# Mutating a minibinder against a bacterial integron cassette protein

The surface covered by the binder was mostly helical, with a stretch of hydrophobic side chains bordered by charged residues and short loops. It belonged to a bacterial protein containing an integron cassette protein VCH-CASS1 chain domain, and the sequence used may be only one domain of that protein. The 85-residue minibinder lay against it mainly through its second and third helices, with a loop and the fourth helix at one end. All structures here were computed, so every effect on binding is a prediction and not a measurement.

Target sequence: MPRSIADIGVLQQYIRGVLERAEHHAANVDEVLFALAGAVVWRKDDEHLEVMLRDGDMKNVLWVHVDGTRYAIAYDHVTQAIQVRRGSTHGPVLASFTNATPHRGIKAFFAGL

Starting binder: SSVEKVKKFLKSKSKEEIDDFFIKKSEKLRDVKKRSPKSSKLLREYLVNLVTIAFFMKSDYDEDEEELEKFLDLEILEKILDEDD

Predicted complex (target, then binder):
């Protein structure tokens, strides 16, 4: 079940956890996380972010609303990339990001939302 | 002083300008990754602080500035801002 982050301290703990897990388990995407975070700050609607953590494991999913549309952002272990899906974790993949992705390419993707 | 410098910088920037700042810093910090484990840890804390304060300053989170100091390492943030000059 998604959890709304309404507290800045909870947000900080979430961000720290994402970065720590990427460093240990998803090193192919750890360099783009900050470009992604900046794009989210830029484009998100006023709603609080929603996250899902499950039993201290791999289900890091971030839901963000941009211009009234909901997107799910999550690491995909098969492709080893961060995927942006429309609607939910089962929605169509709109973008995939890795450390090979130009950081301004992430910005450009969010600009089109 | 340090606190005021960081707050003034972030309050003067739009959300898009903050994103541009993140892109610039991410590109700069990529070069230090893997060459220094100590720098990698500092990079992580640096960016945690940056993302957290960006969300606070440019979104509708309802915490005052005094609460912000409980969660941020402003010395690291000030160092980051000085590197941009």
């Amino acid at each position: 079940m998604p959890r709304s982050i309404a507290d800045i301290g909870v947000l900080q703990q979430y961000i720290r956890g994402v970065l720590e897990r990427a460093e240990h388990h998803a090193a192919n995407v750890d360099e783009v996380l900050f470009a992604l975070a900046g794009a989210v700050v830029w484009r998100k609607d006023d709603e609080h972010l929603e996250v899902m953590l499950r039993d201290g494991d791999m289900k890091n999913v971030l839901w963000v609303h941009v211009d009234g549309t909901r997107y799910a952002i999550a690491y995909d272990h098969v492709t080893q990339a961060i995927q942006v899906r429309r609607g939910s974790t089962h929605g169509p993949v709109l973008a995939s990001f890795t450390n090979a992705t130009p950081h301004r390419g992430i910005k450009a993707f969010f600009a089109g939302l | 002083s340090s606190v005021e410098k960081v707050k003034k910088f972030l309050k003067s920037k739009s959300k898009e300008e903050i994103d541009d700042f993140f892109i610039k810093k991410s590109e700069k910090l990529r070069d230090v990754k893997k060459r220094s484990p100590k720098s990698s840890k500092l990079l992580r804390e640096y960016l945690v602080n940056l993302v957290t304060i960006a969300f606070f300053m440019k979104s509708d989170y309802d915490e005052d500035e005094e609460e912000l100091e409980k969660f941020l390492d402003l010395e690291i943030l000030e160092k980051i801002l000085d590197e941009d000059d």

Each round mutated the best design so far, which at first was the starting binder.

## Round 1: Ala54Val and Asp60Arg

Ala54Val with Asp60Arg was predicted to make the design a much looser binder than the starting one. Ala54, in binder helix 3, had rested against target Val41, while the loop residue Asp60 only grazed target Asp46 and His48. The variant could not be placed reliably on the target. A branched valine may have crowded the space alanine filled, but the charge reversal in the loop could also have been responsible. Both mutations were dropped.

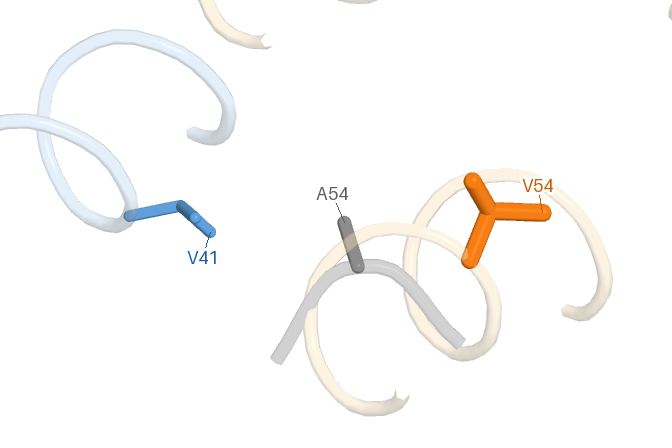
Ala54Val beside target Val41, with the variant laid onto the earlier pose, the old side chain gray, the new one orange and the target blue. In every panel, a dashed line is a polar contact in that particular model; some don't hold up in repeat predictions, and the text doesn't count them.

## Round 2: Val51Arg and Asp60Leu

In the variant with Val51Arg and Asp60Leu, predicted recognition of the target was far poorer. Val51, in binder helix 3, had sat among target Ile15, Phe34 and Ala37, and Asp60 at the fringe of the interface. No trustworthy pose emerged. Burying a long, charged arginine among hydrophobic groups is usually costly, although this variant, like the previous one, also lost Asp60. Neither mutation was kept.

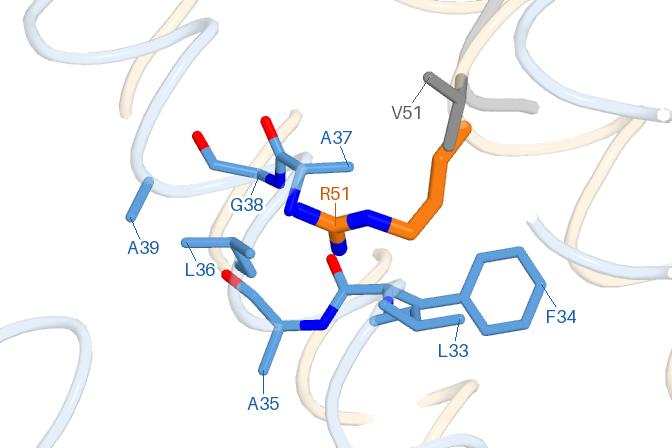
Val51Arg near target Phe34, Ala37 and Gly38, with the variant laid onto the earlier pose.

## Round 3: Glu45Arg and Glu63Phe

Glu45Arg and Glu63Phe were expected to leave the binder holding the target less tightly. Glu45, in binder helix 3, had formed a salt bridge with target Arg16; arginine there made no lasting contact and may have been repelled. In the binder loop, Phe63 removed a negative charge near target Asp7 and touched target Ile5 as well as Ile8. The pose also shifted, and binder Glu16 lost its hold on target Trp42 and Lys107. The pair was discarded.

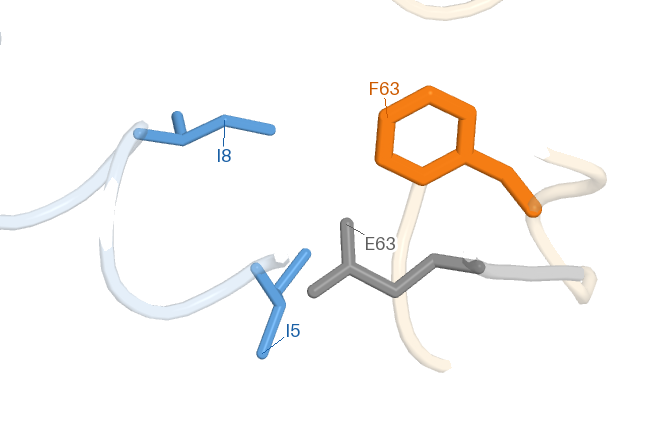
Glu63Phe with target Ile5 and Ile8, the old binder laid onto the new pose.

## Round 4: Ser59Pro

Ser59Pro made the modelled binder neither tighter nor looser than the best design so far. Ser59, in the loop after binder helix 3, had only brushed target Lys44. Proline lay against target Asp46, and binder Asp60 gained a salt bridge to target Lys44, while binder Phe71 left target Ile8. The loop seemed to accept a more rigid residue without profiting from it, and serine stayed.

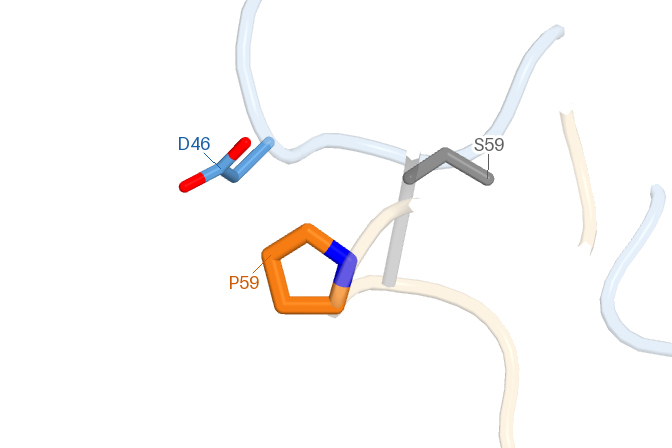
Ser59Pro with target Asp46, the old binder laid onto the new pose.

## Round 5: Glu16Gln and Asp60Glu

With Glu16Gln and Asp60Glu, modelled recognition of the target was intact. In binder helix 2, Gln16 still lay against target Trp42 and Lys107 but could not keep glutamate's salt bridge to the lysine. Glu60 preserved the loop's negative charge and formed a backbone hydrogen bond with target His48. The salt bridge appeared dispensable, or was offset by new hydrogen bonds. The pair was not adopted.

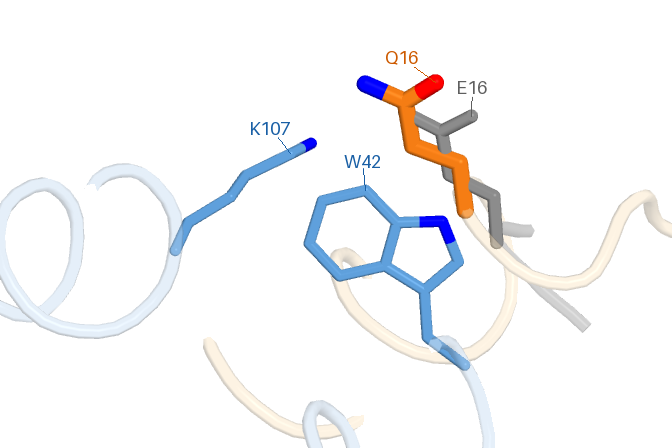
Glu16Gln with target Trp42 and Lys107.

## Round 6: Phe55Ser and Glu63Met

Phe55Ser and Glu63Met were predicted to leave the binder attached about as tightly as before. Phe55, in binder helix 3, had filled a pocket lined by target Leu11, Val40, Val41, Lys44 and Leu49, which serine scarcely reached. Met63 kept the loop's contact with target Ile8 and removed the charge near target Asp7. That relief may have compensated, but the contacts did not explain why losing so much hydrophobic packing cost so little. Neither mutation was retained.

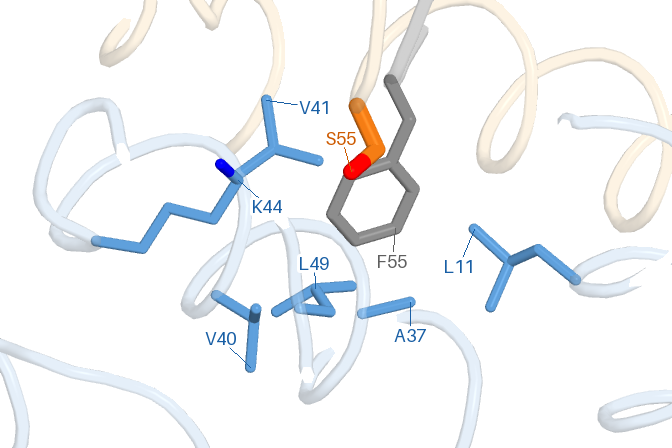
Phe55Ser among target Leu11, Val40, Val41, Lys44 and Leu49.

## Round 7: Asp20Tyr

Asp20Tyr gave a binder computed to be no tighter and no looser than the best design so far. Asp20, in binder helix 2, had paired with target Arg104 and Lys107, whereas tyrosine found no stable partner. Binder Ile23 also lost both residues, while binder Ser26 and Arg30 gained hydrogen bonds to the target backbone. The salt bridges may have been worth little, as is common near solvent. Aspartate remained.

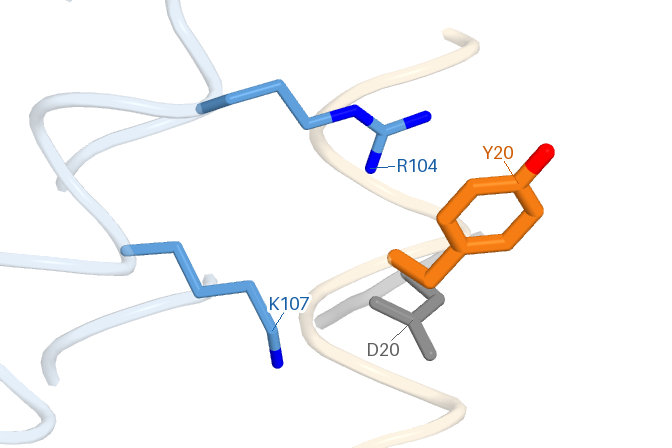
Asp20Tyr with target Arg104 and Lys107.

## Round 8: Asp31Glu and Thr52Ser

The variant carrying Asp31Glu and Thr52Ser was predicted to recognize the target about equally well. Position 31, in binder helix 2, made no consistent contact with either side chain. Thr52, in binder helix 3, had touched target Ile8 and Gln12, and serine, lacking the methyl group, reached only Gln12. That small loss of packing seemed tolerable, but the pair was not carried forward.

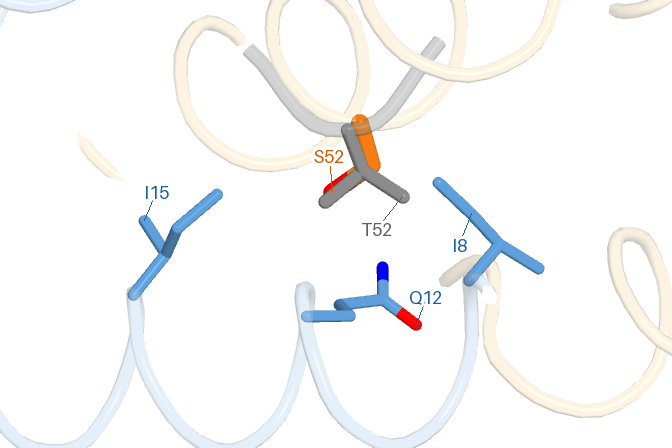
Thr52Ser with target Ile8, Gln12 and Ile15.

## Round 9: Lys33Glu and Glu45Asp

Lys33Glu and Glu45Asp left predicted binding just as tight. Lys33, in binder helix 2, had formed salt bridges with target Asp30 and Glu31, and glutamate did not engage that acidic patch. In binder helix 3, the shorter Asp45 still paired with target Arg16. Tolerance of a charge reversal suggested that the lysine contributed little. The best design so far was unchanged.

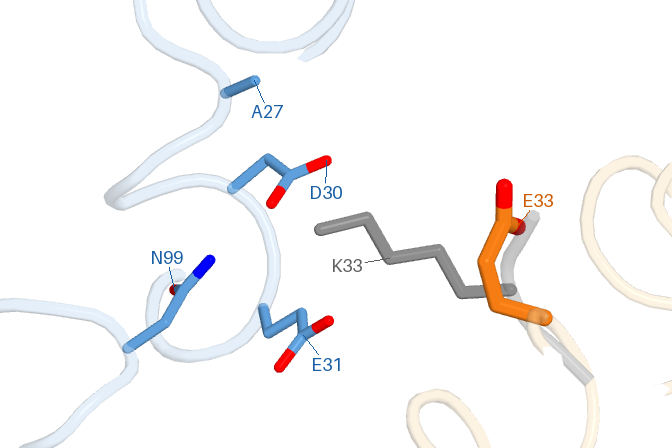
Lys33Glu near target Ala27, Asp30, Glu31 and Asn99.

## Round 10: Asp20Asn and Lys33Met

Asp20Asn with Lys33Met was expected to make a far looser binder than the best design so far, and no dependable pose was found. Both mutations neutralized binder helix 2 residues that had formed salt bridges, Asp20 with target Arg104 and Lys107, and Lys33 with target Asp30 and Glu31. Each position had tolerated losing these in an earlier round. Losing both sets together may have been too much, but the contacts could not settle this. The pair was rejected.

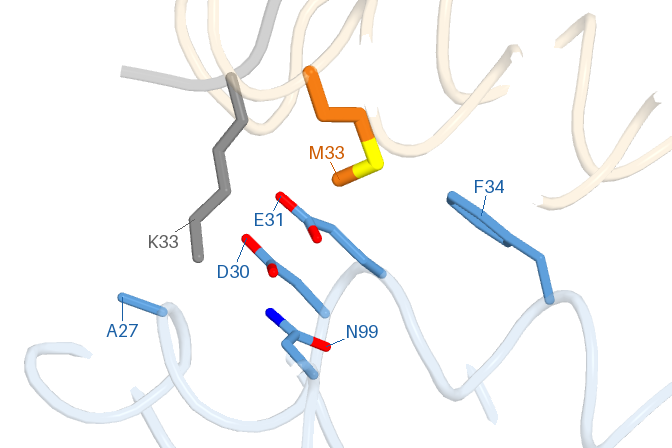
Lys33Met near target Asp30, Glu31 and Phe34.

## Round 11: Ile23Gln and Val48Tyr

In the Ile23Gln and Val48Tyr variant, computed recognition of the target was much poorer. Ile23, in binder helix 2, had leaned on target Arg104 and Lys107, and Val48, in helix 3, on target Ile15 and Arg16. The variant had no convincing pose. Glutamine may have been too polar for the hydrocarbon stems of the basic residues, or tyrosine too bulky for its site. Both were dropped.

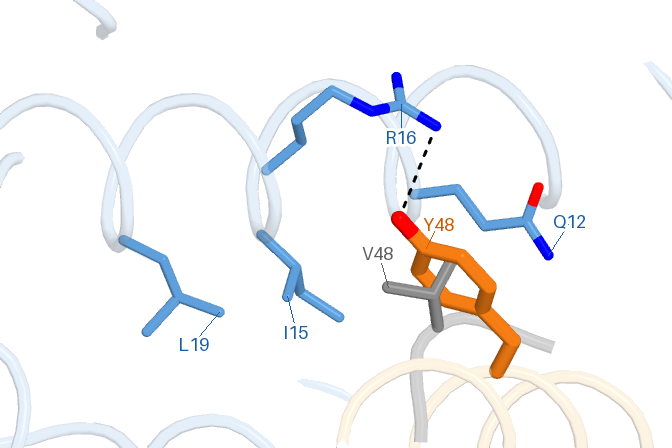
Val48Tyr with target Gln12, Ile15, Arg16 and Leu19.

## Round 12: Met57Leu

Met57Leu left the modelled binder gripping the target more tightly. Neither methionine nor leucine at this position in binder helix 3 made a sustained target contact, but binder Tyr61 newly settled against target Asp7 and Ile8. The effect was presumably indirect, perhaps because the less flexible leucine steadied the helix and the loop beyond it. This variant became the best design so far.

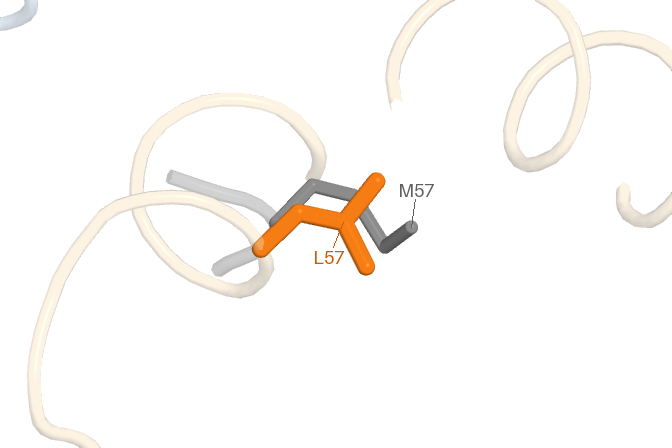
Met57Leu, with no target residue close enough to be drawn.

## Round 13: Asp19Ala and Ile23Val

Asp19Ala with Ile23Val was predicted to make a tighter binder than the Met57Leu design. Both sat in binder helix 2. Asp19 had touched target Gly38, Ala39, Trp42 and Lys107 and hydrogen-bonded to the Ala39 backbone; alanine kept only Trp42 and Lys107. Val23 retained target Arg104 and Lys107 and added His103, to which binder Glu27 gained a backbone hydrogen bond. Smaller side chains may have let the helix seat better, and alanine avoided burying a charge. The two could not be credited separately, and both were carried forward.

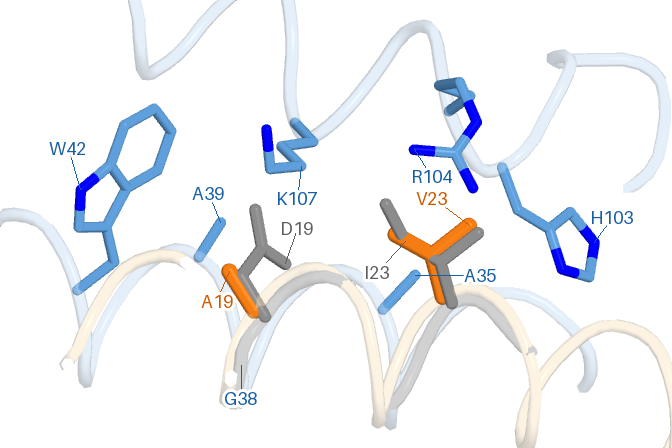
Asp19Ala and Ile23Val with target Gly38, Ala39, Trp42, His103, Arg104 and Lys107.

## Round 14: Asp20Tyr and Ser59Val

With Asp20Tyr and Ser59Val, predicted recognition of the target was preserved. Tyr20, in binder helix 2, lay against target Lys107 but gave up the salt bridges to it and to Arg104. In the binder loop, Val59 replaced serine's hydrogen bond to target Lys44 with nonpolar contact. Trading polar interactions for packing seemed to come out even, and neither mutation was kept.

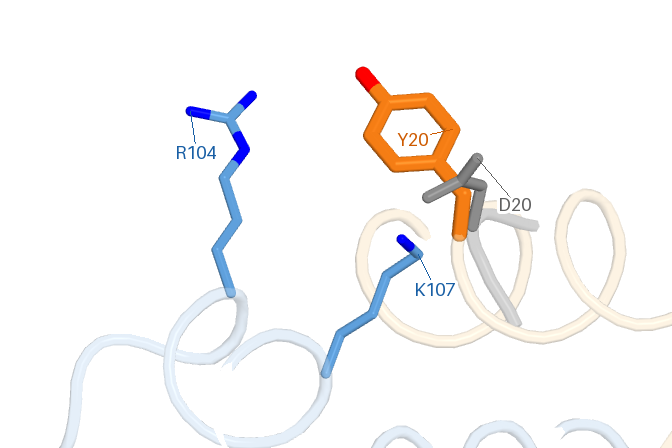
Asp20Tyr beside target Arg104 and Lys107.

## Round 15: Val48Leu and Ser59Asn

With Val48Leu and Ser59Asn, the binder was predicted to hold the target more tightly. In binder helix 3, Val48 had by now been touching target Gln12, Arg16 and Phe34. Leucine left Phe34, kept the others and reached target Ile15 and Leu19. In the loop, Asn59 lost the hydrogen bond to target Lys44 and hardly met the target. Binder Ile18 gained target Val41, while binder Glu45 lost its salt bridge to target Arg16. Leucine's longer hydrophobic reach was a plausible cause of the gain, though it was not tested alone. Both mutations entered the best design so far.

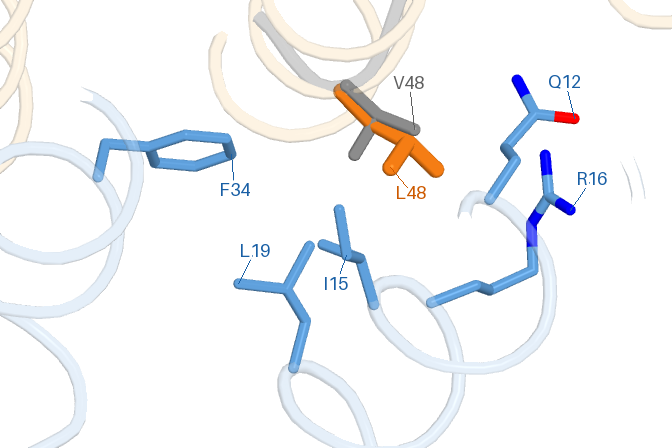
Val48Leu with target Gln12, Ile15, Arg16, Leu19 and Phe34.

## Round 16: Lys24Tyr and Leu48Gln

Lys24Tyr with Leu48Gln gave a binder computed to be looser than the best design so far. Lys24, in binder helix 2, had only skimmed target Arg104, and tyrosine made no regular contact. In helix 3, Gln48 kept target Arg16 and Leu19 but lost Gln12 and Ile15, and binder Thr52 lost its hydrogen bond to target Gln12. A polar amide probably suited this site less well than leucine, although Tyr24 may have contributed. The pair was discarded.

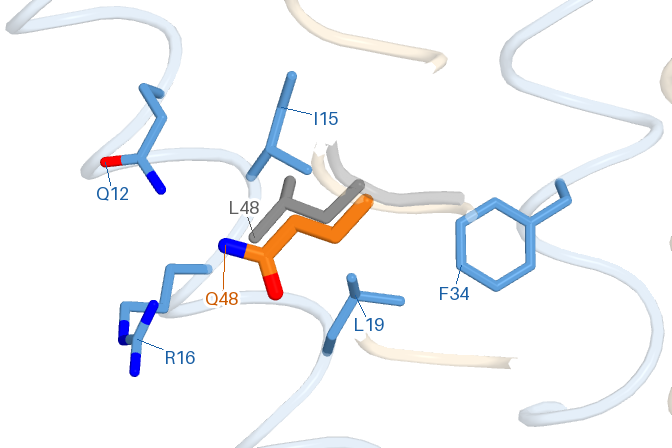
Leu48Gln with target Gln12, Ile15, Arg16 and Leu19.

## Round 17: Phe55Trp and Tyr61Trp

In the variant with Phe55Trp and Tyr61Trp, modelled recognition of the target was far poorer. Trp55, in binder helix 3, stayed in the pocket around target Val40, losing Ile15 and spreading onto Asp7, Ile8 and Lys44. In the binder loop, Tyr61 had covered target Ala6, Asp7, Ile8 and Leu11, but tryptophan touched only Ile8. The enlarged rings may have competed for space, since shrinking position 55 had been tolerated. Neither was retained.

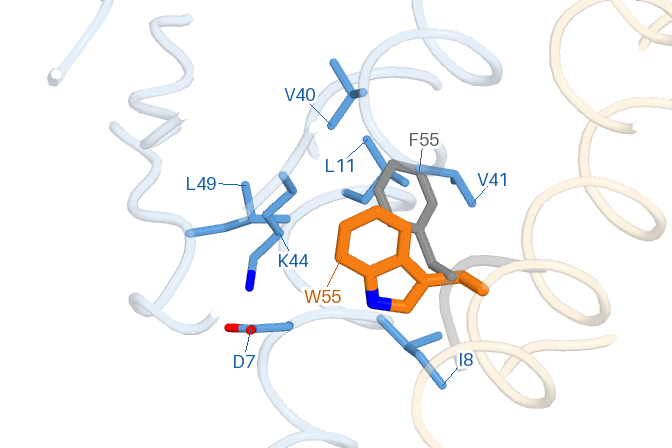
Phe55Trp among target Asp7, Ile8, Leu11, Val40, Val41, Lys44 and Leu49.

## Round 18: Ala19Gln

Ala19Gln was expected to leave the binder holding on less tightly. In binder helix 2, glutamine kept alanine's contacts with target Trp42 and Lys107, added Gly38 and Ala39, and hydrogen-bonded to the backbone of target Ala35 and Ala39. However, binder Ile18, Phe22 and Val23 lost target Val41, Phe34 and Lys107, respectively. The longer side chain may have propped the helix away, costing more than its hydrogen bonds returned. Alanine stayed.

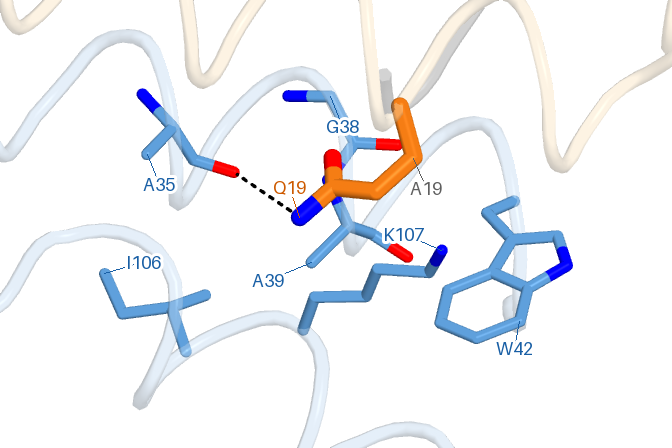
Ala19Gln with target Ala35, Gly38, Ala39, Trp42 and Lys107.

## The final design

The best design overall came from round 15 and carried Asp19Ala, Ile23Val, Val48Leu, Met57Leu and Ser59Asn. It was predicted to bind far better than the starting binder, with a confidently modelled interface.

Final binder: SSVEKVKKFLKSKSKEEIADFFVKKSEKLRDVKKRSPKSSKLLREYLLNLVTIAFFLKNDYDEDEEELEKFLDLEILEKILDEDD

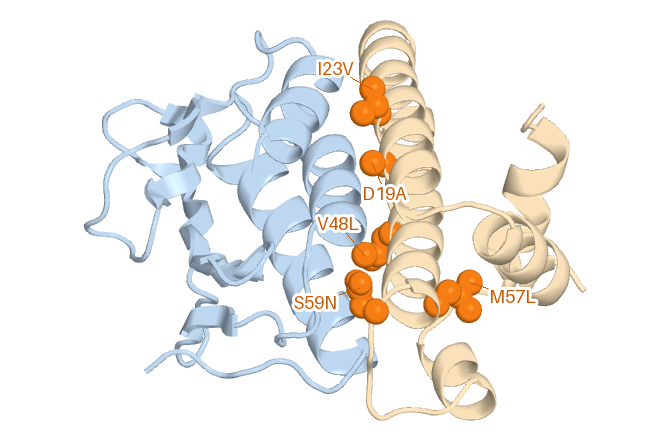
The final complex, with the target pale blue, the binder pale orange and the side chains that differ from the start as orange spheres.

## What this target wants from a binder

The predictions favored compact, nonpolar side chains where binder helix 2 crossed the target: alanine at 19 against target Trp42, and valine at 23 against target His103, Arg104 and Lys107. In binder helix 3 they favored leucine at 48, reaching target Ile15 and Leu19, and leucine at 57, away from the interface. Binder Phe22, Leu47 and Val51 covered target Phe34, binder Phe55 filled the pocket by target Val40, and binder Tyr61 lay over target Ile8 and Leu11.

The salt bridges from binder positions 16, 20 and 33 each seemed expendable, although neutralizing 20 and 33 together fared very badly. Binder position 59 accepted varied side chains.

The clearest thing to avoid was glutamine at binder position 19, despite its added contacts. Evidence from paired mutations also argued, less firmly, against glutamine at 23 or 48, tyrosine at 48, arginine at 45 or 51, valine at 54, tryptophans at both 55 and 61, and removing the negative charge at 60.